Antibody side chains at the alanine loop of an HTH HARE-type domain

An alanine in the middle of a run of three lay at the centre of the site on the target, an HTH HARE-type domain-containing protein from Phyllobacteriaceae. The binder was an antibody Fv. All structures and effects described here were computed with a structural model and, though plausible, were never verified by measurement.

Target sequence: MYVTVELKRKRGEILDRLVEIREAQANLEAQMGALDQVIAIYEPSYVPAGSGTGTKIRNKRQKSPETVQIDALLRSIEPTNALLEILREAAAPLTTADCAVRLLQKLGIDHGDARTGRVATRLSSTLDQLMKKGRVRHAGMFDSKRYLWEIAA

Starting Fv: VH: QVQLQQSGPRLVRPSQTLSLTCAISGDSVSSTSHHWSWIRQSPSRGLEWLGRTLYSSSWLNEYAVSVKSRITVNPDTSRNQFTLQLNSVTPEDTALYYCARLLYGESRYYLDYWGQGTLVTVSS VL: QSALTQPASVSGSPGQSITISCTGTSSDIGRYEAVTWYQQHPDKAPKVLLYYVSKRASGVSSRFSGSKSGNTASLTISGLQAEDQADYHCSSVNINQRHVFGGGTKLTVL

Modelled complex:
Amino acid sequence: MYVTVELKRKRGEILDRLVEIREAQANLEAQMGALDQVIAIYEPSYVPAGSGTGTKIRNKRQKSPETVQIDALLRSIEPTNALLEILREAAAPLTTADCAVRLLQKLGIDHGDARTGRVATRLSSTLDQLMKKGRVRHAGMFDSKRYLWEIAA
Amino acid sequence: QVQLQQSGPRLVRPSQTLSLTCAISGDSVSSTSHHWSWIRQSPSRGLEWLGRTLYSSSWLNEYAVSVKSRITVNPDTSRNQFTLQLNSVTPEDTALYYCARLLYGESRYYLDYWGQGTLVTVSS
Amino acid sequence: QSALTQPASVSGSPGQSITISCTGTSSDIGRYEAVTWYQQHPDKAPKVLLYYVSKRASGVSSRFSGSKSGNTASLTISGLQAEDQADYHCSSVNINQRHVFGGGTKLTVL
């Protein structure tokens, strides 16, 4: 009995350490990405080294100034919480584009802004992640082509 | 049990403001799980959604285009109720007025609890 | 005018099937699966029968079924009974997230 109690306590400690390691890994990956962006400014042909063993190497064009602005904007508002609020405020399921329009409205940006499509593209991955976590789900199709999103139970 | 109890005057003069109150029991007007709506019904136009109020991180309102220049829906958390104000009424605003709760999520986007209805006549 | 068009009245005999249509624009009904049907008996508030086009609310008989094709939703009542005599209302949510209703249909059971 006491042996299993200590084993469960140790297991809990290992789990807590795993969470910390995942957070540290995410932070280091973000730092490495930021360095790659700066290096690419000075050396446009730069291809990151040392990331090719069993992982995808991103060999992308330098991001446009508009894309950098949108990425920074979305970071500042924590899109996960904002999307959940938008879906709770809706009277029916929403497309990703509907979510983007409503997100920009919360930021005081007009619904006709040319950035709406880029915001919608960025939100698609966030909605997919929320769905994997069971926070949102598909609620059918809009015009037979686009998923509708809603809060999940 | 959730219950919606309506109150307010049944006769309003043209050009005046129609004011109705919906008191909520068994739920909270500030619940983030529900929206609070006003609907009216007349023989000539059937059911007509007027608007809703809801709380998420702040209070939000949405109104029907046909009335949005004249309507206000206000929550009152201290009394656990919400009100309808419709300005500058005409005889066309004569109707049976309902408050209702909007259920949302899980494919359930409908009005599940309704008040008893208040017949409001707009007449001189 | 109502945003959604329903027949003003329909009638049927006990045991028959009847269908009530609900038609609007693509922006009012065609683009979402947010169709709700309400039943309203005299002097009572509406009660939900179907939501999400075809899903029955709790306690609703399987005699009530719904469908949607393009801009038209349909409520079908099979095995018509005297207590089915009531007003029937369709509703949807339009692309601006506003609720819209049909004009209502009075069902008479002969």

Numbering ran sequentially along each chain rather than by an antibody scheme. The prefixes H: and L: denote the binder's heavy and light chains, and target residues have none. Initially, H:H35, H:Y104 and CDR-H2 met the helix ending in R88 and E89. H:Y109 covered A91, A92 and P93 and hydrogen bonded to E150, while CDR-L3 met the alanines and CDR-L1 reached F142. Each trial was compared with the template, the best design up to that point.

Trial 1 replaced E with M at position H:106 and V with M at position L:93, and was predicted to be very harmful. H:E106 had rested against R137, with a backbone hydrogen bond to E150, and L:V93 had touched A91 and A92. The variant could not be placed reliably, so no new contacts were available to explain the loss. The starting design remained the template.

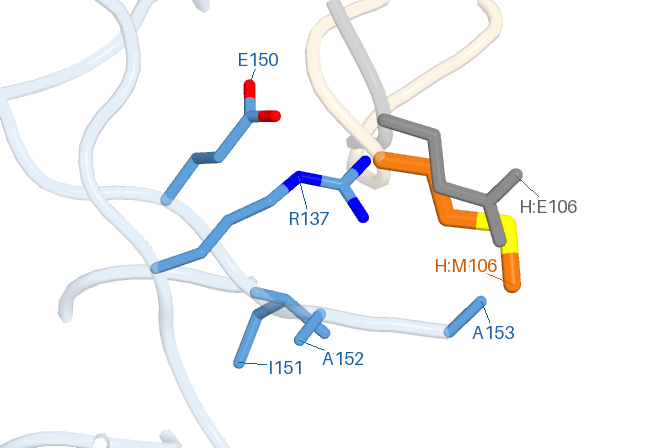
E to M at H:106, overlaid on the earlier pose near R137 and E150, with the old side chain gray, the new one orange and target residues blue. The close-ups each come from a single predicted structure, whose polar contacts are dashed; the text goes by what most predictions agree on, which may be fewer bonds.

In trial 2, T to I at position H:32 and S to Q at position H:107 left the modelled interface about as good as before. The isoleucine settled against R88, which threonine had only grazed. Position H:107 kept its hydrogen bond to E150, presumably because the bond came from the backbone, which both residues share. Neither replacement was retained.

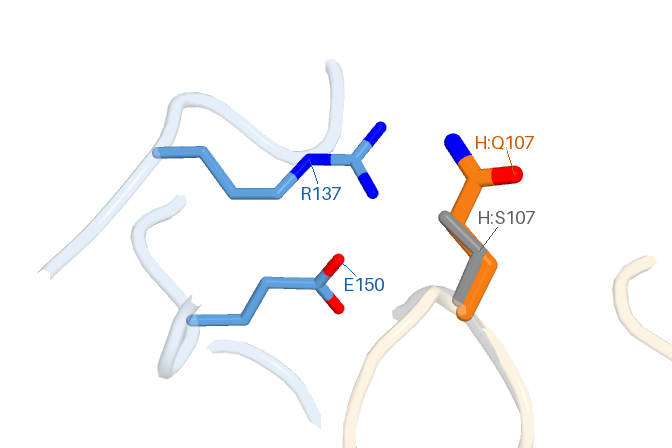
S to Q at H:107, with R137 and E150.

Trial 3 combined S to N at position H:56 with Y to W at position H:109, giving what was expected to be a weaker binder. The serine had hydrogen bonded to E89 and the tyrosine to E150. Tryptophan is bulkier and lacks tyrosine's hydroxyl, but without a dependable pose that explanation stayed conjectural. The template was unchanged.

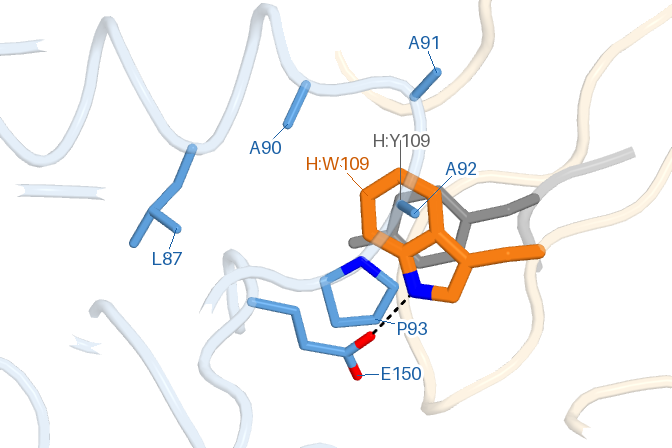
Y to W at H:109, with A91, A92, P93 and E150.

With A to L at position L:34 and S to N at position L:54, in trial 4, the modelled interface improved greatly. The alanine in CDR-L1 had scarcely reached A92, whereas leucine lay against P93, plausibly filling space beside the nonpolar proline ring. Position L:54 made no lasting contact in either form. Nearby, L:H99 gained a hydrogen bond to the A91 backbone and L:Q97 one to R102. This design became the template.

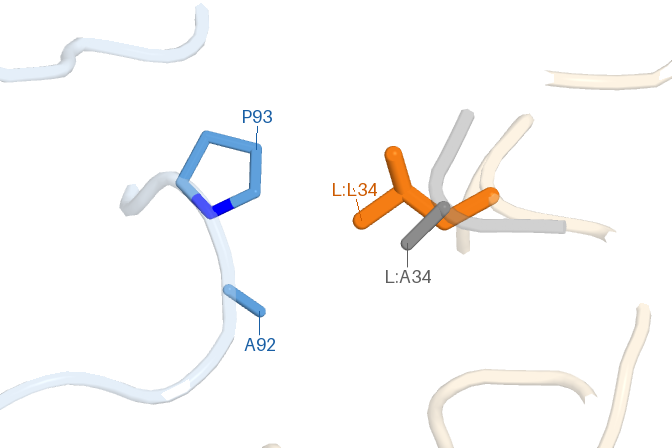
A to L at L:34, with A92 and P93.

Trial 5, Y to R at position H:104 with L to A at position L:34, was predicted to be harmful. Arginine kept the contact with R88 and added hydrogen bonds to the backbones of L87, R88 and A90. However, L:34 lost its contact with P93, and the binder shifted. The added bonds apparently did not compensate, and the template was kept.

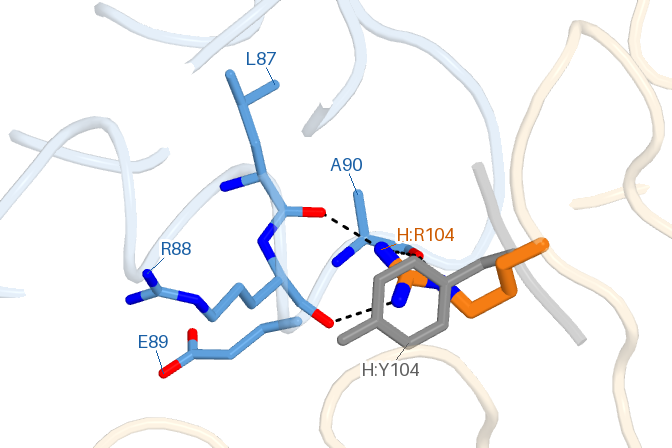
Y to R at H:104, with target residues L87 to A90.

Trial 6 introduced Y to F at position L:32 and H to Q at position L:99, and the modelled interface deteriorated. Phenylalanine still touched L148 and also met F142, but glutamine did not reproduce the histidine's hydrogen bond to the A91 backbone. Bonds from H:S57 to E85 and from L:Q97 to R102 also disappeared. These polar losses may have outweighed the extra packing, and the pair was dropped.

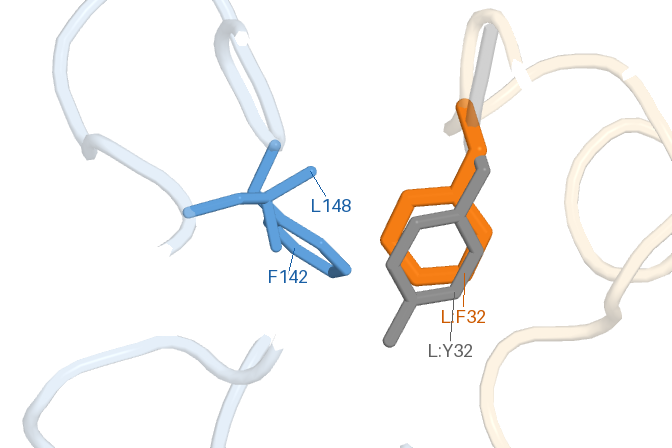
Y to F at L:32, with F142 and L148 and the old binder overlaid on the new pose.

R to Y at position H:52 and Y to E at position H:104, in trial 7, were expected to give a much weaker binder. The new tyrosine leaned on A91 but gave up arginine's hydrogen bond to the E89 backbone. Glutamate still touched R88, although its negative charge may have been unwelcome near the carbonyl oxygens at the helix end. Neither replacement was adopted.

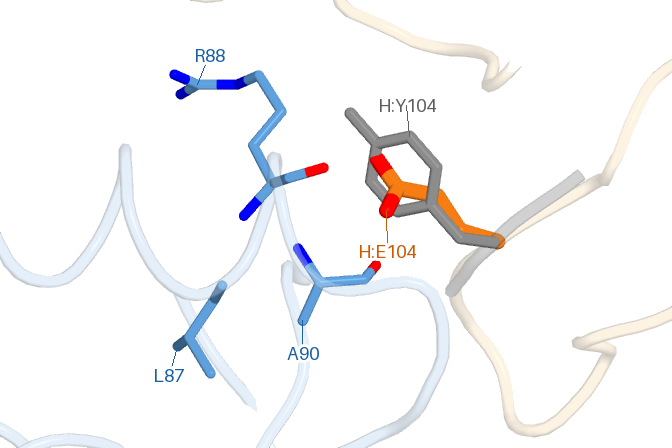
Y to E at H:104, with L87, R88 and A90.

Trial 8 paired L to A at position H:54 with Y to I at position H:104, and was predicted to be helpful. Alanine largely withdrew from E89, while isoleucine preserved the packing against R88. New contacts formed between H:H35 and A90, H:R52 and A91, and H:S56 and E85. The smaller side chains perhaps let the heavy chain sit closer, though their contributions could not be separated. Both entered the template.

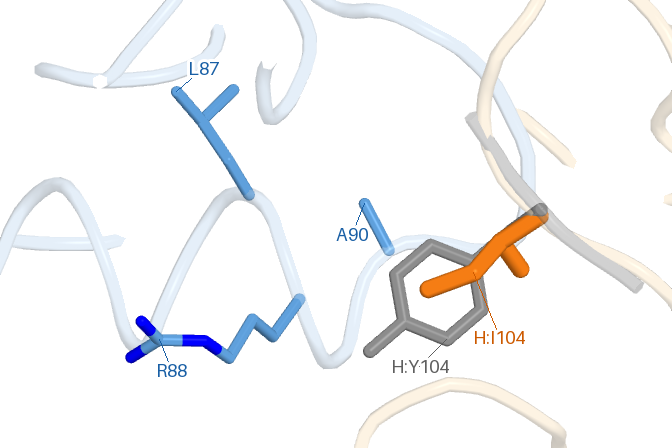
Y to I at H:104, with L87, R88 and A90.

After S to Y at position H:56 and E to H at position H:106, in trial 9, the modelled interface deteriorated. Tyrosine spread over L84, E85 and R88 but lost serine's hydrogen bond to E89. H:106 retained its backbone bond to E150, while L:R31 lost its salt bridge and backbone bond to D143. Broader coverage of the helix seemed a poor exchange for these polar contacts, and the template stood.

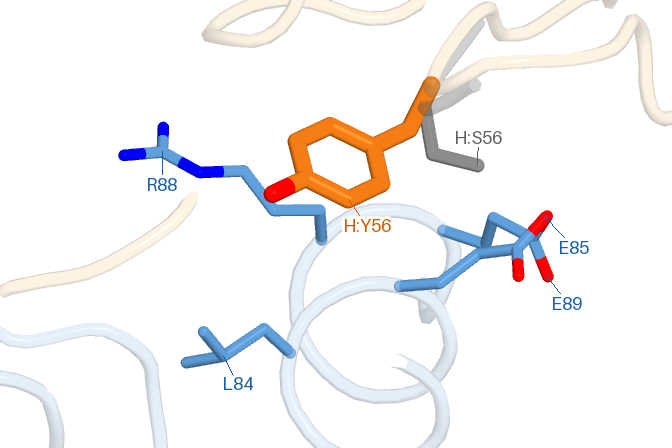
S to Y at H:56, with L84, E85, R88 and E89.

Trial 10, S to D at position H:33 with N to S at position L:54, was predicted to be harmless but brought no gain. Neither position held a steady target contact before or after. This suggested that the asparagine had mattered little in trial 4, although it stayed in the unchanged template.

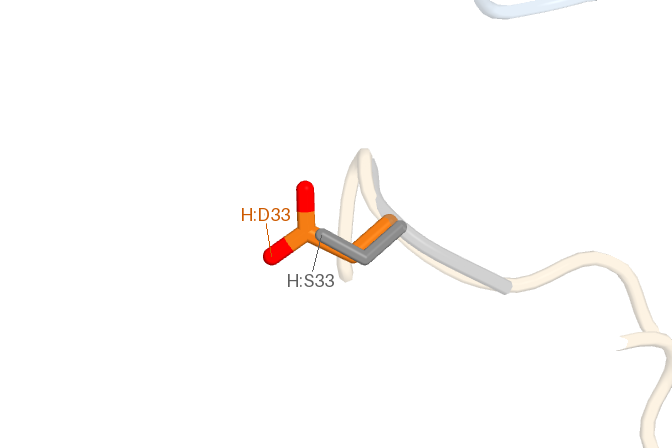
S to D at H:33, with no target residue near enough to be drawn.

In trial 11, T to W at position H:32 and H to K at position H:35 made the modelled interface deteriorate sharply. Tryptophan gained contact with R88. Lysine bonded to the backbones of R88 and E89, but packed against A91 where histidine had met E89 and A90. H:R52 lost its hold on E89 and A91, possibly displaced by the new positive charge. The variant was discarded.

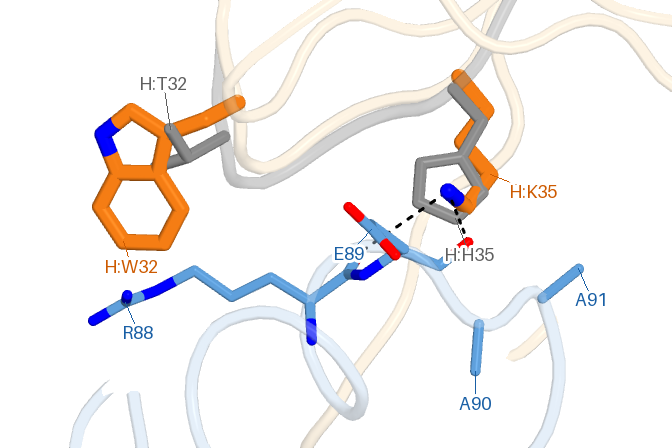
H to K at H:35 and T to W at H:32, with target residues R88 to A91.

Trial 12 made H to M at position H:35 and L to Y at position H:60, and a much weaker binder was expected. H:60 still touched E89, but methionine could not supply histidine's hydrogen bond to the R88 backbone. H:R52 again lost E89 and A91, this time with no charge added, which suggested that histidine helped to position it. The template was retained.

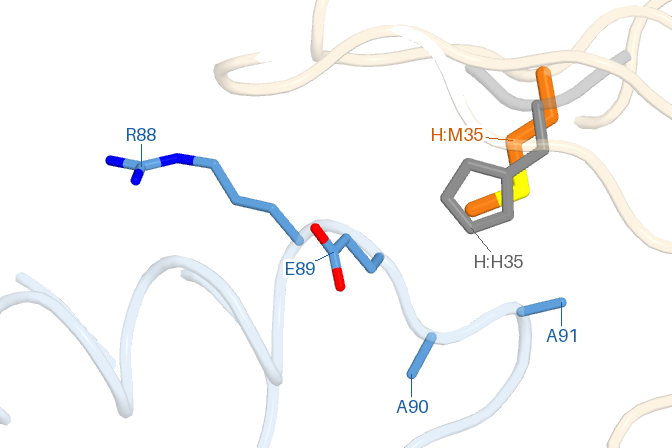
H to M at H:35, with target residues R88 to A91.

L to A at position L:34 and V to P at position L:93, tested in trial 13, were predicted to be very harmful. Shortening the leucine again removed its contact with the target's P93. The new proline touched A92 as valine had, but its rigid ring may have strained CDR-L3. H:H35 also lost contact with A90, and H:S57 its packing against E85. Neither replacement was kept.

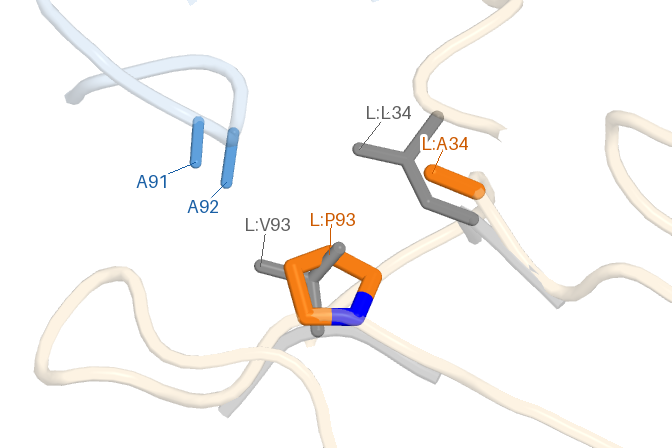
V to P at L:93 and L to A at L:34, with A91 and A92 and the old binder overlaid on the new pose.

Trial 14 joined Y to D at position H:109 to G to S at position L:30, and the result was expected to be a far weaker binder. The glycine had only brushed D143, whereas tyrosine had covered A91 to P93. Aspartate would remove that cover and could repel E150, but no trustworthy pose emerged to support this reading. The template stayed the same.

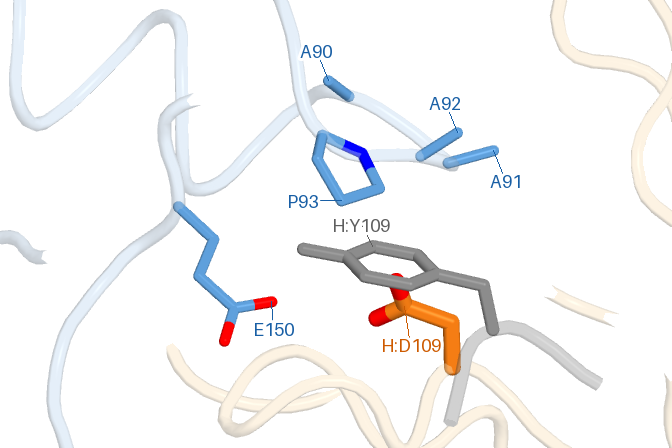
Y to D at H:109, with A91, A92, P93 and E150.

With S to N at position H:56 and Y to T at position H:109, in trial 15, the modelled interface deteriorated severely. Asparagine kept contact with E85 but lost the bond to E89. Threonine bonded to the A91 backbone, yet appeared too short to cover the loop or reach E150, and the binder shifted. These replacements were also set aside.

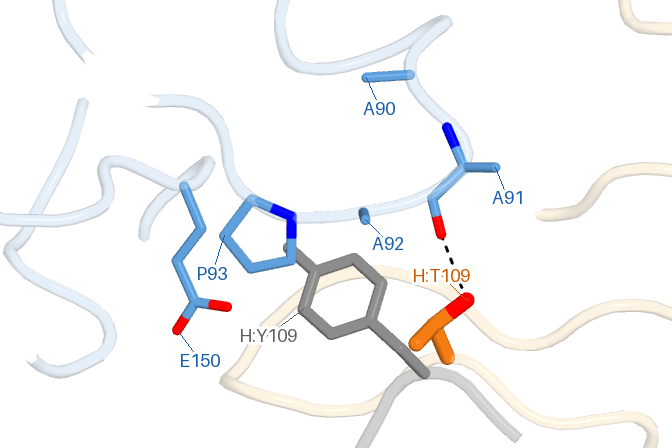
Y to T at H:109, with A91, A92, P93 and E150.

The best design overall was that of trial 8, carrying L:L34, L:N54, H:A54 and H:I104. It was expected to be a much stronger binder than the start, although its interface was predicted with only moderate confidence.

Final Fv: VH: QVQLQQSGPRLVRPSQTLSLTCAISGDSVSSTSHHWSWIRQSPSRGLEWLGRTAYSSSWLNEYAVSVKSRITVNPDTSRNQFTLQLNSVTPEDTALYYCARLLIGESRYYLDYWGQGTLVTVSS VL: QSALTQPASVSGSPGQSITISCTGTSSDIGRYELVTWYQQHPDKAPKVLLYYVNKRASGVSSRFSGSKSGNTASLTISGLQAEDQADYHCSSVNINQRHVFGGGTKLTVL

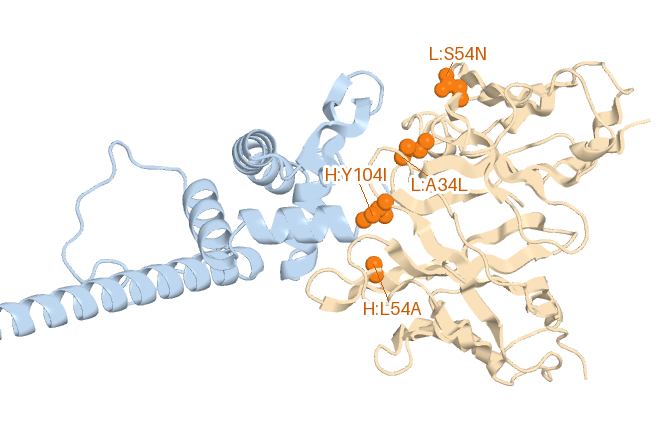
The final complex, with the target pale blue, the binder pale orange and side chains that differ from the start as orange spheres.

The predictions favored a binder that covered A91 to P93 with nonpolar surface while hydrogen bonding to the exposed backbone nearby. Tyrosine at H:109 offered both a ring for the loop and a bond to E150, and leucine at L:34 reached P93 where alanine could not. The backbone was served by histidines at H:35 and L:99 and by arginine at H:52, despite its proximity to the like-charged R102. Along the helix, the preferred combination was compact, with alanine at H:54, isoleucine at H:104 and a serine at H:56 bonded to E89. L:R31 added a salt bridge to D143.

Because all replacements came in pairs, these preferences remained inferences. With that caution, the predictions argued against replacing H:Y109 or H:H35, shortening L:L34, enlarging H:S56, putting a charge at H:104, or placing methionine or proline at L:93. They generally favored new contacts that left the existing hydrogen bonds and loop packing intact.